# Reshaping a nanobody against a staphylococcal lipoprotein

The target is the NDxxF motif lipoprotein from Staphylococcus hominis, or possibly one domain of it.

Target sequence: MHYLYKNELKKLNSLTEMNDKNDSNFSDFIQNNNLPNGYKDGVFKTKDYITTSNQYLNKLNTQIQKVNKNSNSDNLSTKDIDKINSINEQYKKDVNGKKQKEVETFLKDKNIKTKAFN

Starting nanobody, numbered sequentially along the chain: QVQLQESGGGLVQPGGSLRLSCAASGRTFLNDVMGWFRQAPGKGREFVASILWKTGVTDYTDSVKGRFTISRDNAKNTMYLQMNNLKPEDTATYYCARSEWFLRARLPESYDHWGQGTQVTVSS

Predicted complex (target, then binder):
Amino acid sequence: MHYLYKNELKKLNSLTEMNDKNDSNFSDFIQNNNLPNGYKDGVFKTKDYITTSNQYLNKLNTQIQKVNKNSNSDNLSTKDIDKINSINEQYKKDVNGKKQKEVETFLKDKNIKTKAFN
Amino acid sequence: QVQLQESGGGLVQPGGSLRLSCAASGRTFLNDVMGWFRQAPGKGREFVASILWKTGVTDYTDSVKGRFTISRDNAKNTMYLQMNNLKPEDTATYYCARSEWFLRARLPESYDHWGQGTQVTVSS
Repeated sequence: MHYLYKNELKKLNSLTEMNDKNDSNFSDFIQNNNLPNGYKDGVFKTKDYITTSNQYLNKLNTQIQKVNKNSNSDNLSTKDIDKINSINEQYKKDVNGKKQKEVETFLKDKNIKTKAFN
Repeated sequence: QVQLQESGGGLVQPGGSLRLSCAASGRTFLNDVMGWFRQAPGKGREFVASILWKTGVTDYTDSVKGRFTISRDNAKNTMYLQMNNLKPEDTATYYCARSEWFLRARLPESYDHWGQGTQVTVSS
């Protein structure tokens, strides 16, 4: 049952890779372009969403890898479970509950259609 | 508020195929996982397949690998389960489910939103 977290590691690596690529591409775009007036705040909120998401996913990756290295069973210590759950709850609050909404508001305000939050 | 509705179930001969759909409404999040579970009479809900919504990374229970394919269409906010080479042991009510968290995605307890279910019957 150690393999329950192997599957979760695969998902986590996929998410972090996507967000790392998006963060890098977005940084390059900001550095290499002049932003129209009225767009700067929304663009930086989008960058902040991506960067913050990546920071939380990196924290989670570190904690899950620690768990996988230390166990050949699917039993987790209460401390490990609490740490993983704490990271997830902070992510939900900071990213899903706040920064994604800020980005969605910006996109809606500028009438920009996206499939990213669909 | 997330709402899920399955469709595409029915009666099929062994070796036949069906495609299930799960129409979802509501906001998606980066860590969302969607899953298919099935329940035969007198048994608990069994994990079938899952998909990580943003990246498309999939997971399958061993008994369906090579026969079932989970997929999603981001634009339609719809998940699919293509079921090929169906066997009598695949007979069950199939449920789609969604979770904001991808850990332990094989466990029904990890999902907080469920559809109503669609019946799949494989009969000789």

Every structure and binding effect here is a computer prediction, not a measurement.

1. For predicted binding, is L30->V/F102->Y/R104->V an upgrade or a downgrade? A large downgrade. In the starting nanobody, L30 in CDR1 rests on target L15 and Y91. In CDR3, F102 nestles among target K11, L12, L15 and L60, and the backbone of R104 hydrogen-bonds to target E8. The variant cannot be placed reliably, so its contacts are unknown, but tyrosine may bring a hydroxyl into a spot too greasy for it.

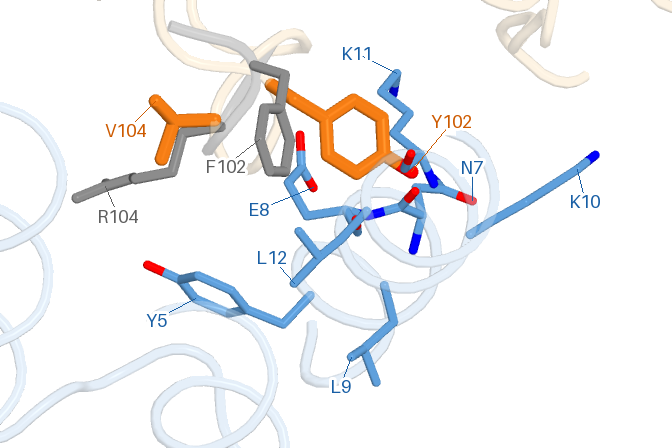
F102->Y/R104->V overlaid on the earlier pose near target E8, K11 and L12, with old side chains gray, new ones orange and target residues blue. The close-ups each come from a single predicted structure, whose polar contacts are dashed; some don't hold up in repeat predictions, and the text doesn't count them.

2. Is R27->E/F29->D predicted to hold the target more tightly? Seemingly not; its grip loosens sharply, and no dependable pose emerges. In CDR1, R27 forms a salt bridge with target E104, despite the nearby positive charge of target K101, and F29 lies against target N96 and Q100. Glutamate could turn that bridge into a repulsion, while aspartate gives up the ring's broad surface.

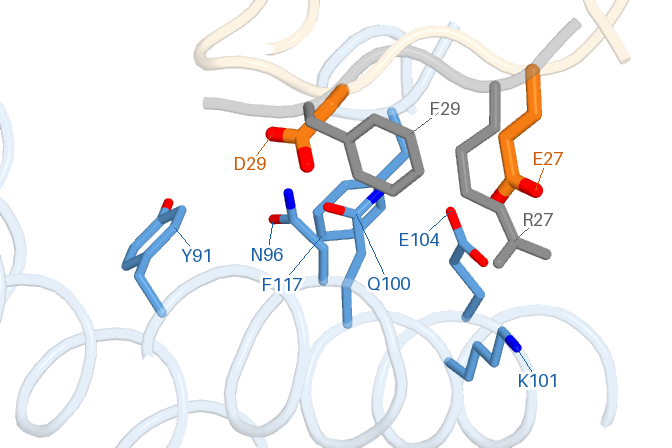
R27->E/F29->D overlaid on the earlier pose beside target N96, Q100, K101 and E104.

3. What is the computed verdict on R27->H/W101->Q/F102->N: a help, a hindrance or neither? A major hindrance. The nanobody's W101 normally covers target I84 and N88, next to F102 in its leucine-rich site. Trading both rings for amides probably strips away much of CDR3's hydrophobic contact, and histidine is a poor substitute in R27's salt bridge. The variant's position on the target is uncertain.

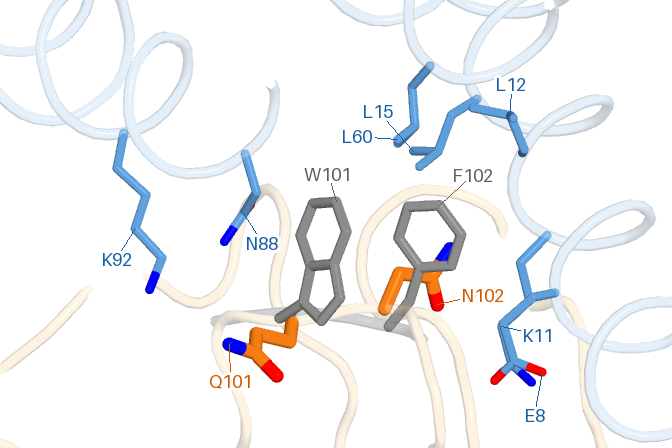
W101->Q/F102->N overlaid on the earlier pose among target L12, L15, L60 and N88.

4. Is T55->Y/F102->W predicted to be harmful or helpful? Harmful, apparently. T55 in CDR2 hydrogen-bonds to target S14 and fits against target L15 and M18. Both replacements add bulk where the original side chains already touch the target, so crowding is plausible, though there is no trustworthy pose to confirm it.

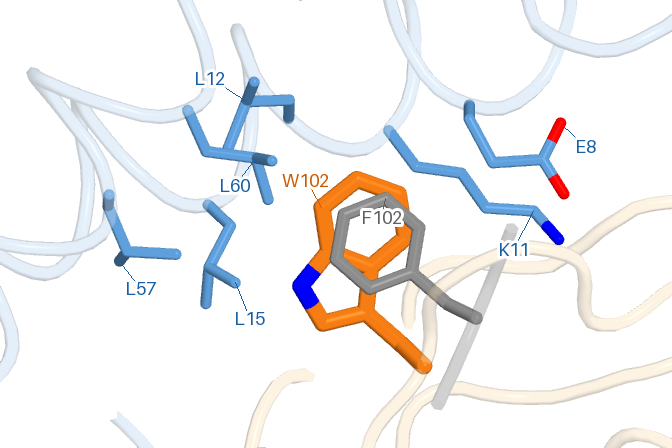
F102->W with target K11, L12, L15, L57 and L60.

5. Is S50->V/D59->N/L103->G bad news for modelled binding? Yes, it suffers badly, leaving no clear binding arrangement. In CDR2, S50 only grazes target K11, and D59 brushes target N7 and K11. L103 in CDR3 has more to lose, since it leans on target E8 and I64. Glycine removes that side chain and may loosen the loop.

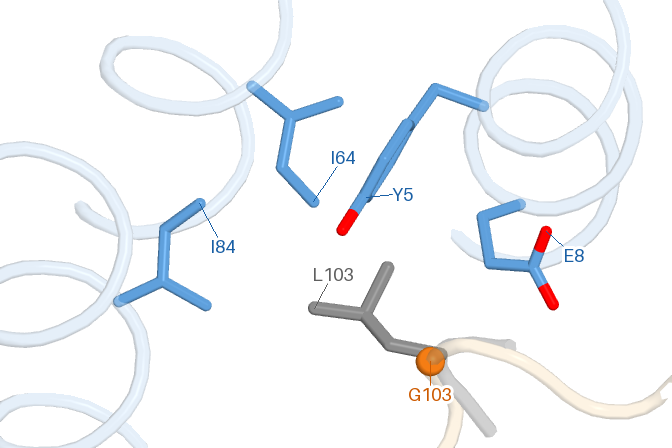
L103->G overlaid on the earlier pose near target Y5, E8, I64 and I84.

6. How does the prediction rank T28->D/F29->D/L103->I against the running best? Far below it. T28 in CDR1 hydrogen-bonds through its backbone to target Q100 and also bonds to the backbone of target F117. Neighbouring aspartates may upset this stretch, and isoleucine branches closer to the backbone than leucine, which could alter CDR3's fit. With the pose unresolved, these remain guesses.

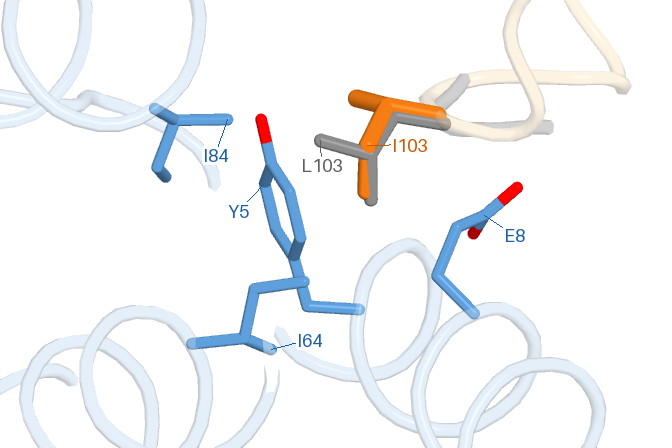
L103->I overlaid on the earlier pose beside target E8, I64 and I84.

7. Is T58->I/L103->R a predicted upgrade or downgrade? A steep downgrade. T58 in CDR2 only skims target K10, whereas L103 sits against target E8 and I64. Arginine might seem a natural partner for that glutamate, but it would also put a charge beside isoleucine, which may be costly. The modelling finds no convincing placement.

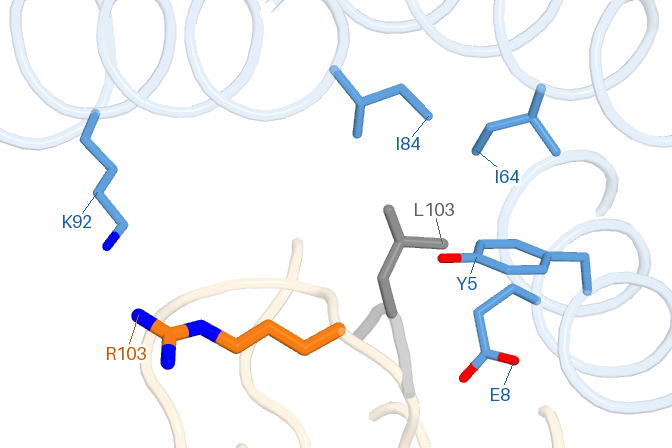
L103->R overlaid on the earlier pose near target E8, I64, I84 and K92.

8. Is E100->S/F102->Y expected to grip the target more tightly? Seemingly not; its hold is much weaker and its pose doubtful. E100 in CDR3 has only glancing contact with target N88 and K92, though serine removes a negative charge near that lysine. Tyrosine at nanobody position 102 has now appeared in two poor candidates with different companions, which raises suspicion of its hydroxyl.

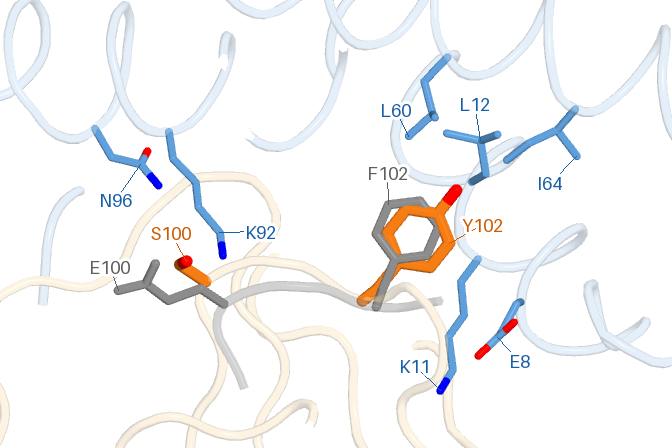
E100->S/F102->Y with target K11, L12, L60, K92 and N96.

9. Does L52->S/F102->P/L103->T help or hinder in the model, or do neither? It hinders greatly. L52 in CDR2 lies across target K11 and L15, sharing both with F102. All three replacements shrink hydrophobic side chains at the interface, and proline also constrains the CDR3 backbone. That could well explain why no credible complex appears.

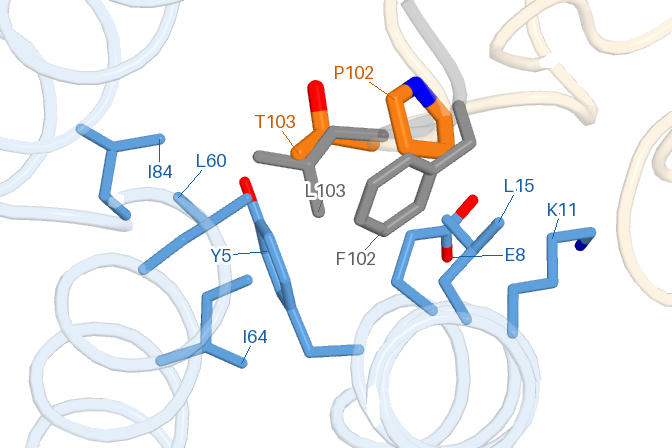
F102->P/L103->T overlaid on the earlier pose among target E8, L15, L60 and I64.

10. Is L30->Q/L103->Y harmful or helpful to computed binding? Very harmful, apparently, and the pose is too uncertain to read. Glutamine puts a polar amide where L30 meets target L15 and Y91, while tyrosine brings a ring and a hydroxyl toward target I64. Either polar group could be hard to bury, and this pairing cannot separate them.

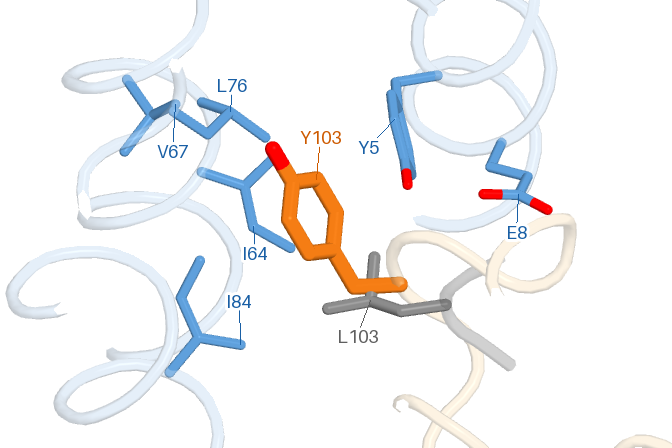
L103->Y with target Y5, E8, I64, L76 and I84.

11. Is K54->N/L103->F bad news for predicted binding? No, it is very good news, and this candidate becomes the running best. In CDR2, N54 keeps K54's contact with target M18 but drops its hydrogen bond to the backbone of target A116. F103 retains leucine's contacts with target E8 and I64 and also reaches target Y5, L60, I84 and N88. The larger nonpolar ring probably fills this site better, although neither replacement is tested alone. CDR1 shifts too: L30 moves from target L15 to Y49, and N31 now touches target L15 and hydrogen-bonds to target S53.

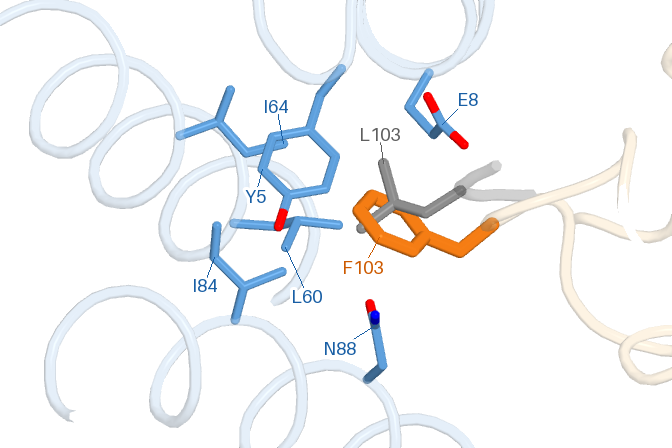
L103->F among target Y5, E8, L60, I64, I84 and N88.

12. Where does L52->M/F102->Y rank in predicted binding? Far below the running best, with no reliable pose. L52 and F102 still share target K11 and L15 in the running best. Methionine preserves the greasy character of L52, so the tyrosine is the likelier culprit. Every candidate carrying it has fared very poorly, though always alongside other replacements.

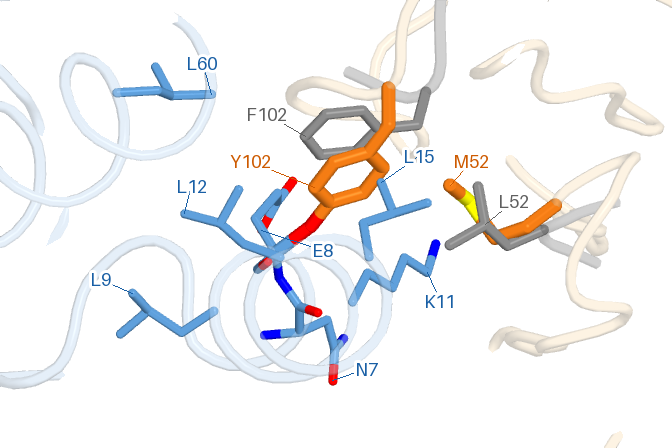
L52->M/F102->Y beside target E8, K11, L12, L15 and L60.

13. For modelled binding, is V33->Y/W101->I an upgrade or a downgrade? A big downgrade. In CDR1, Y33 presses on target K11, which valine hardly reaches. I101 keeps tryptophan's contacts with target N88, Y91 and K92, but loses target L57 and L60 and the hydrogen bond to N88. CDR2 also lets go of target K10. A new salt bridge between nanobody D112 and target K92 does not rescue the candidate, suggesting that the lost packing matters more.

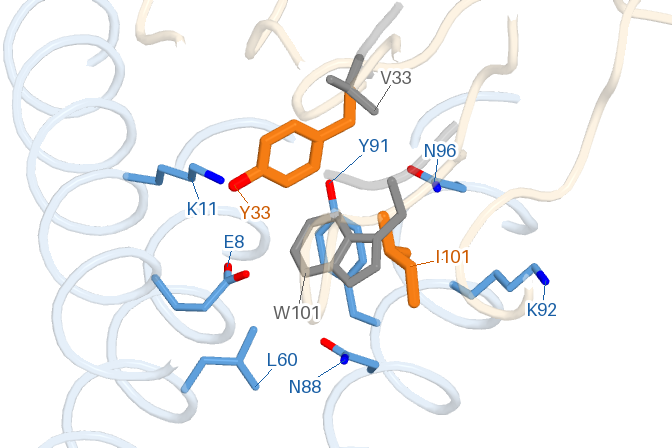
V33->Y/W101->I with target K11, L60, N88, Y91 and K92.

14. Does the model have L30->N/T55->I/V57->Y holding on more tightly? Seemingly not; its grip slackens a great deal, and it cannot be positioned with confidence. Asparagine makes nanobody position 30 polar where it touches target Y49. Isoleucine removes the hydroxyl that T55 can offer target S14, and tyrosine may be too bulky where V57, also in CDR2, meets target K10 and K11.

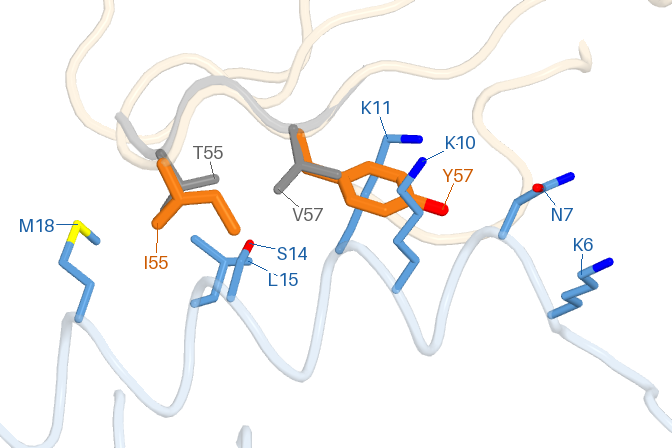
T55->I/V57->Y overlaid on the earlier pose along target K10, K11, S14 and M18.

15. What is the predicted verdict on G26->L/T28->V/N54->K: help, hindrance or neither? A hindrance. In CDR1, G26 skims target F117 and N118, and T28 hydrogen-bonds to target Q100 and the backbone of target A116 and F117. Neither L26 nor V28 keeps a lasting contact, while the restored K54 touches target L15 and M18. Valine resembles threonine but lacks its hydroxyl, so lost hydrogen bonding is a plausible cause, as is leucine's restriction of a flexible glycine position.

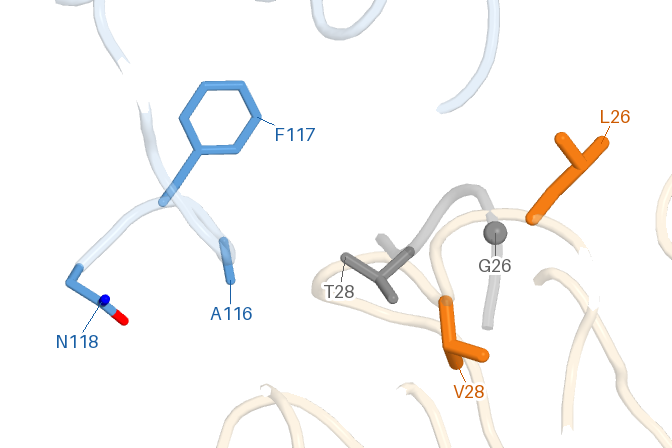
G26->L/T28->V near target A116, F117 and N118.

16. Is L30->M/N31->F/E100->D expected to be harmful or helpful? Very helpful, apparently, and it becomes the running best. M30 leaves target Y49 for M18 and Y91. F31 gives up asparagine's hydrogen bonds to target S53 and Y91 and instead settles among target L15, L57, L60 and Y91. D100 exchanges hydrogen bonds to target N96 for a salt bridge with target K92. The gain comes even though W101 loses its contact with target L57 and its hydrogen bond to target N88. Better cover for the hydrophobic patch and a well-placed charge could both contribute, so the credit is shared.

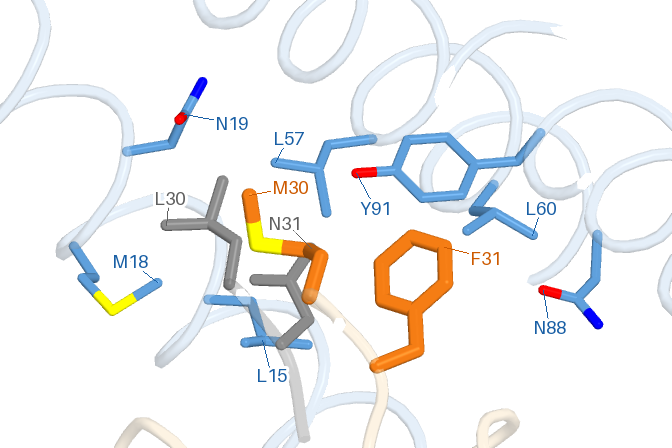
L30->M/N31->F among target L15, M18, L57, L60 and Y91.

17. Is G26->A/R27->S/L52->V bad news for computed binding? Yes, it suffers. V52 still touches target K11 and L15, but A26 and S27 make no persistent contact, so the salt bridge to target E104 is gone. T28 also loses its packing and backbone pairing with target F117, and M30 slips off target M18. The damage therefore seems to lie mostly in CDR1.

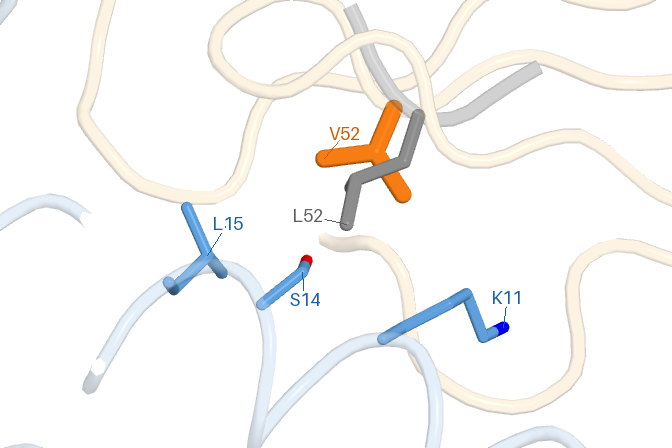
L52->V beside target K11, S14 and L15.

The best design overall is candidate 16, which combines K54->N/L103->F with L30->M/N31->F/E100->D. It is predicted to bind far better than the starting nanobody, and its interface is modelled with confidence.

Final sequence: QVQLQESGGGLVQPGGSLRLSCAASGRTFMFDVMGWFRQAPGKGREFVASILWNTGVTDYTDSVKGRFTISRDNAKNTMYLQMNNLKPEDTATYYCARSDWFFRARLPESYDHWGQGTQVTVSS

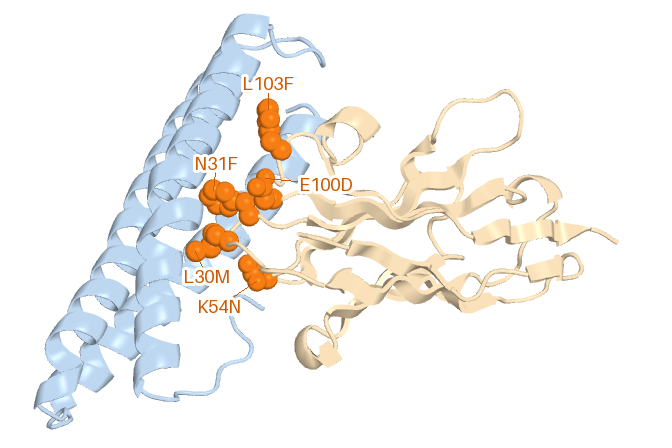
The whole final complex, with the target pale blue, the nanobody pale orange and side chains that differ from the start as orange spheres.

What does this target want from a binder? Above all, the predictions favor large hydrophobic side chains against its helices. Nanobody F31 and F102 meet at target L15, with F31 extending to target L57, L60 and Y91, and F102 to target K11 and L12. W101 covers target L60, I84 and N88, while F103 lies against target E8, L76, I81 and I84 in the final model. M30 and L52 add nonpolar contact alongside these rings.

Around that core, the predictions favor specific polar partners: nanobody R27 for target E104, D100 for target K92, and T28 for target Q100 and F117. Compact CDR2 residues suit the helix opposite, with T55 hydrogen-bonding to target S14 and V57 resting on target K10 and K11.

They disfavor shrinking the core side chains, putting polar groups at nanobody positions 30, 102 or 103, enlarging positions 55 and 57, and disturbing the stretch from 26 to 29. Even tyrosine looks like a poor stand-in for phenylalanine at 102. Because every candidate changes several residues, these are patterns across combinations, and no single replacement has its effect isolated.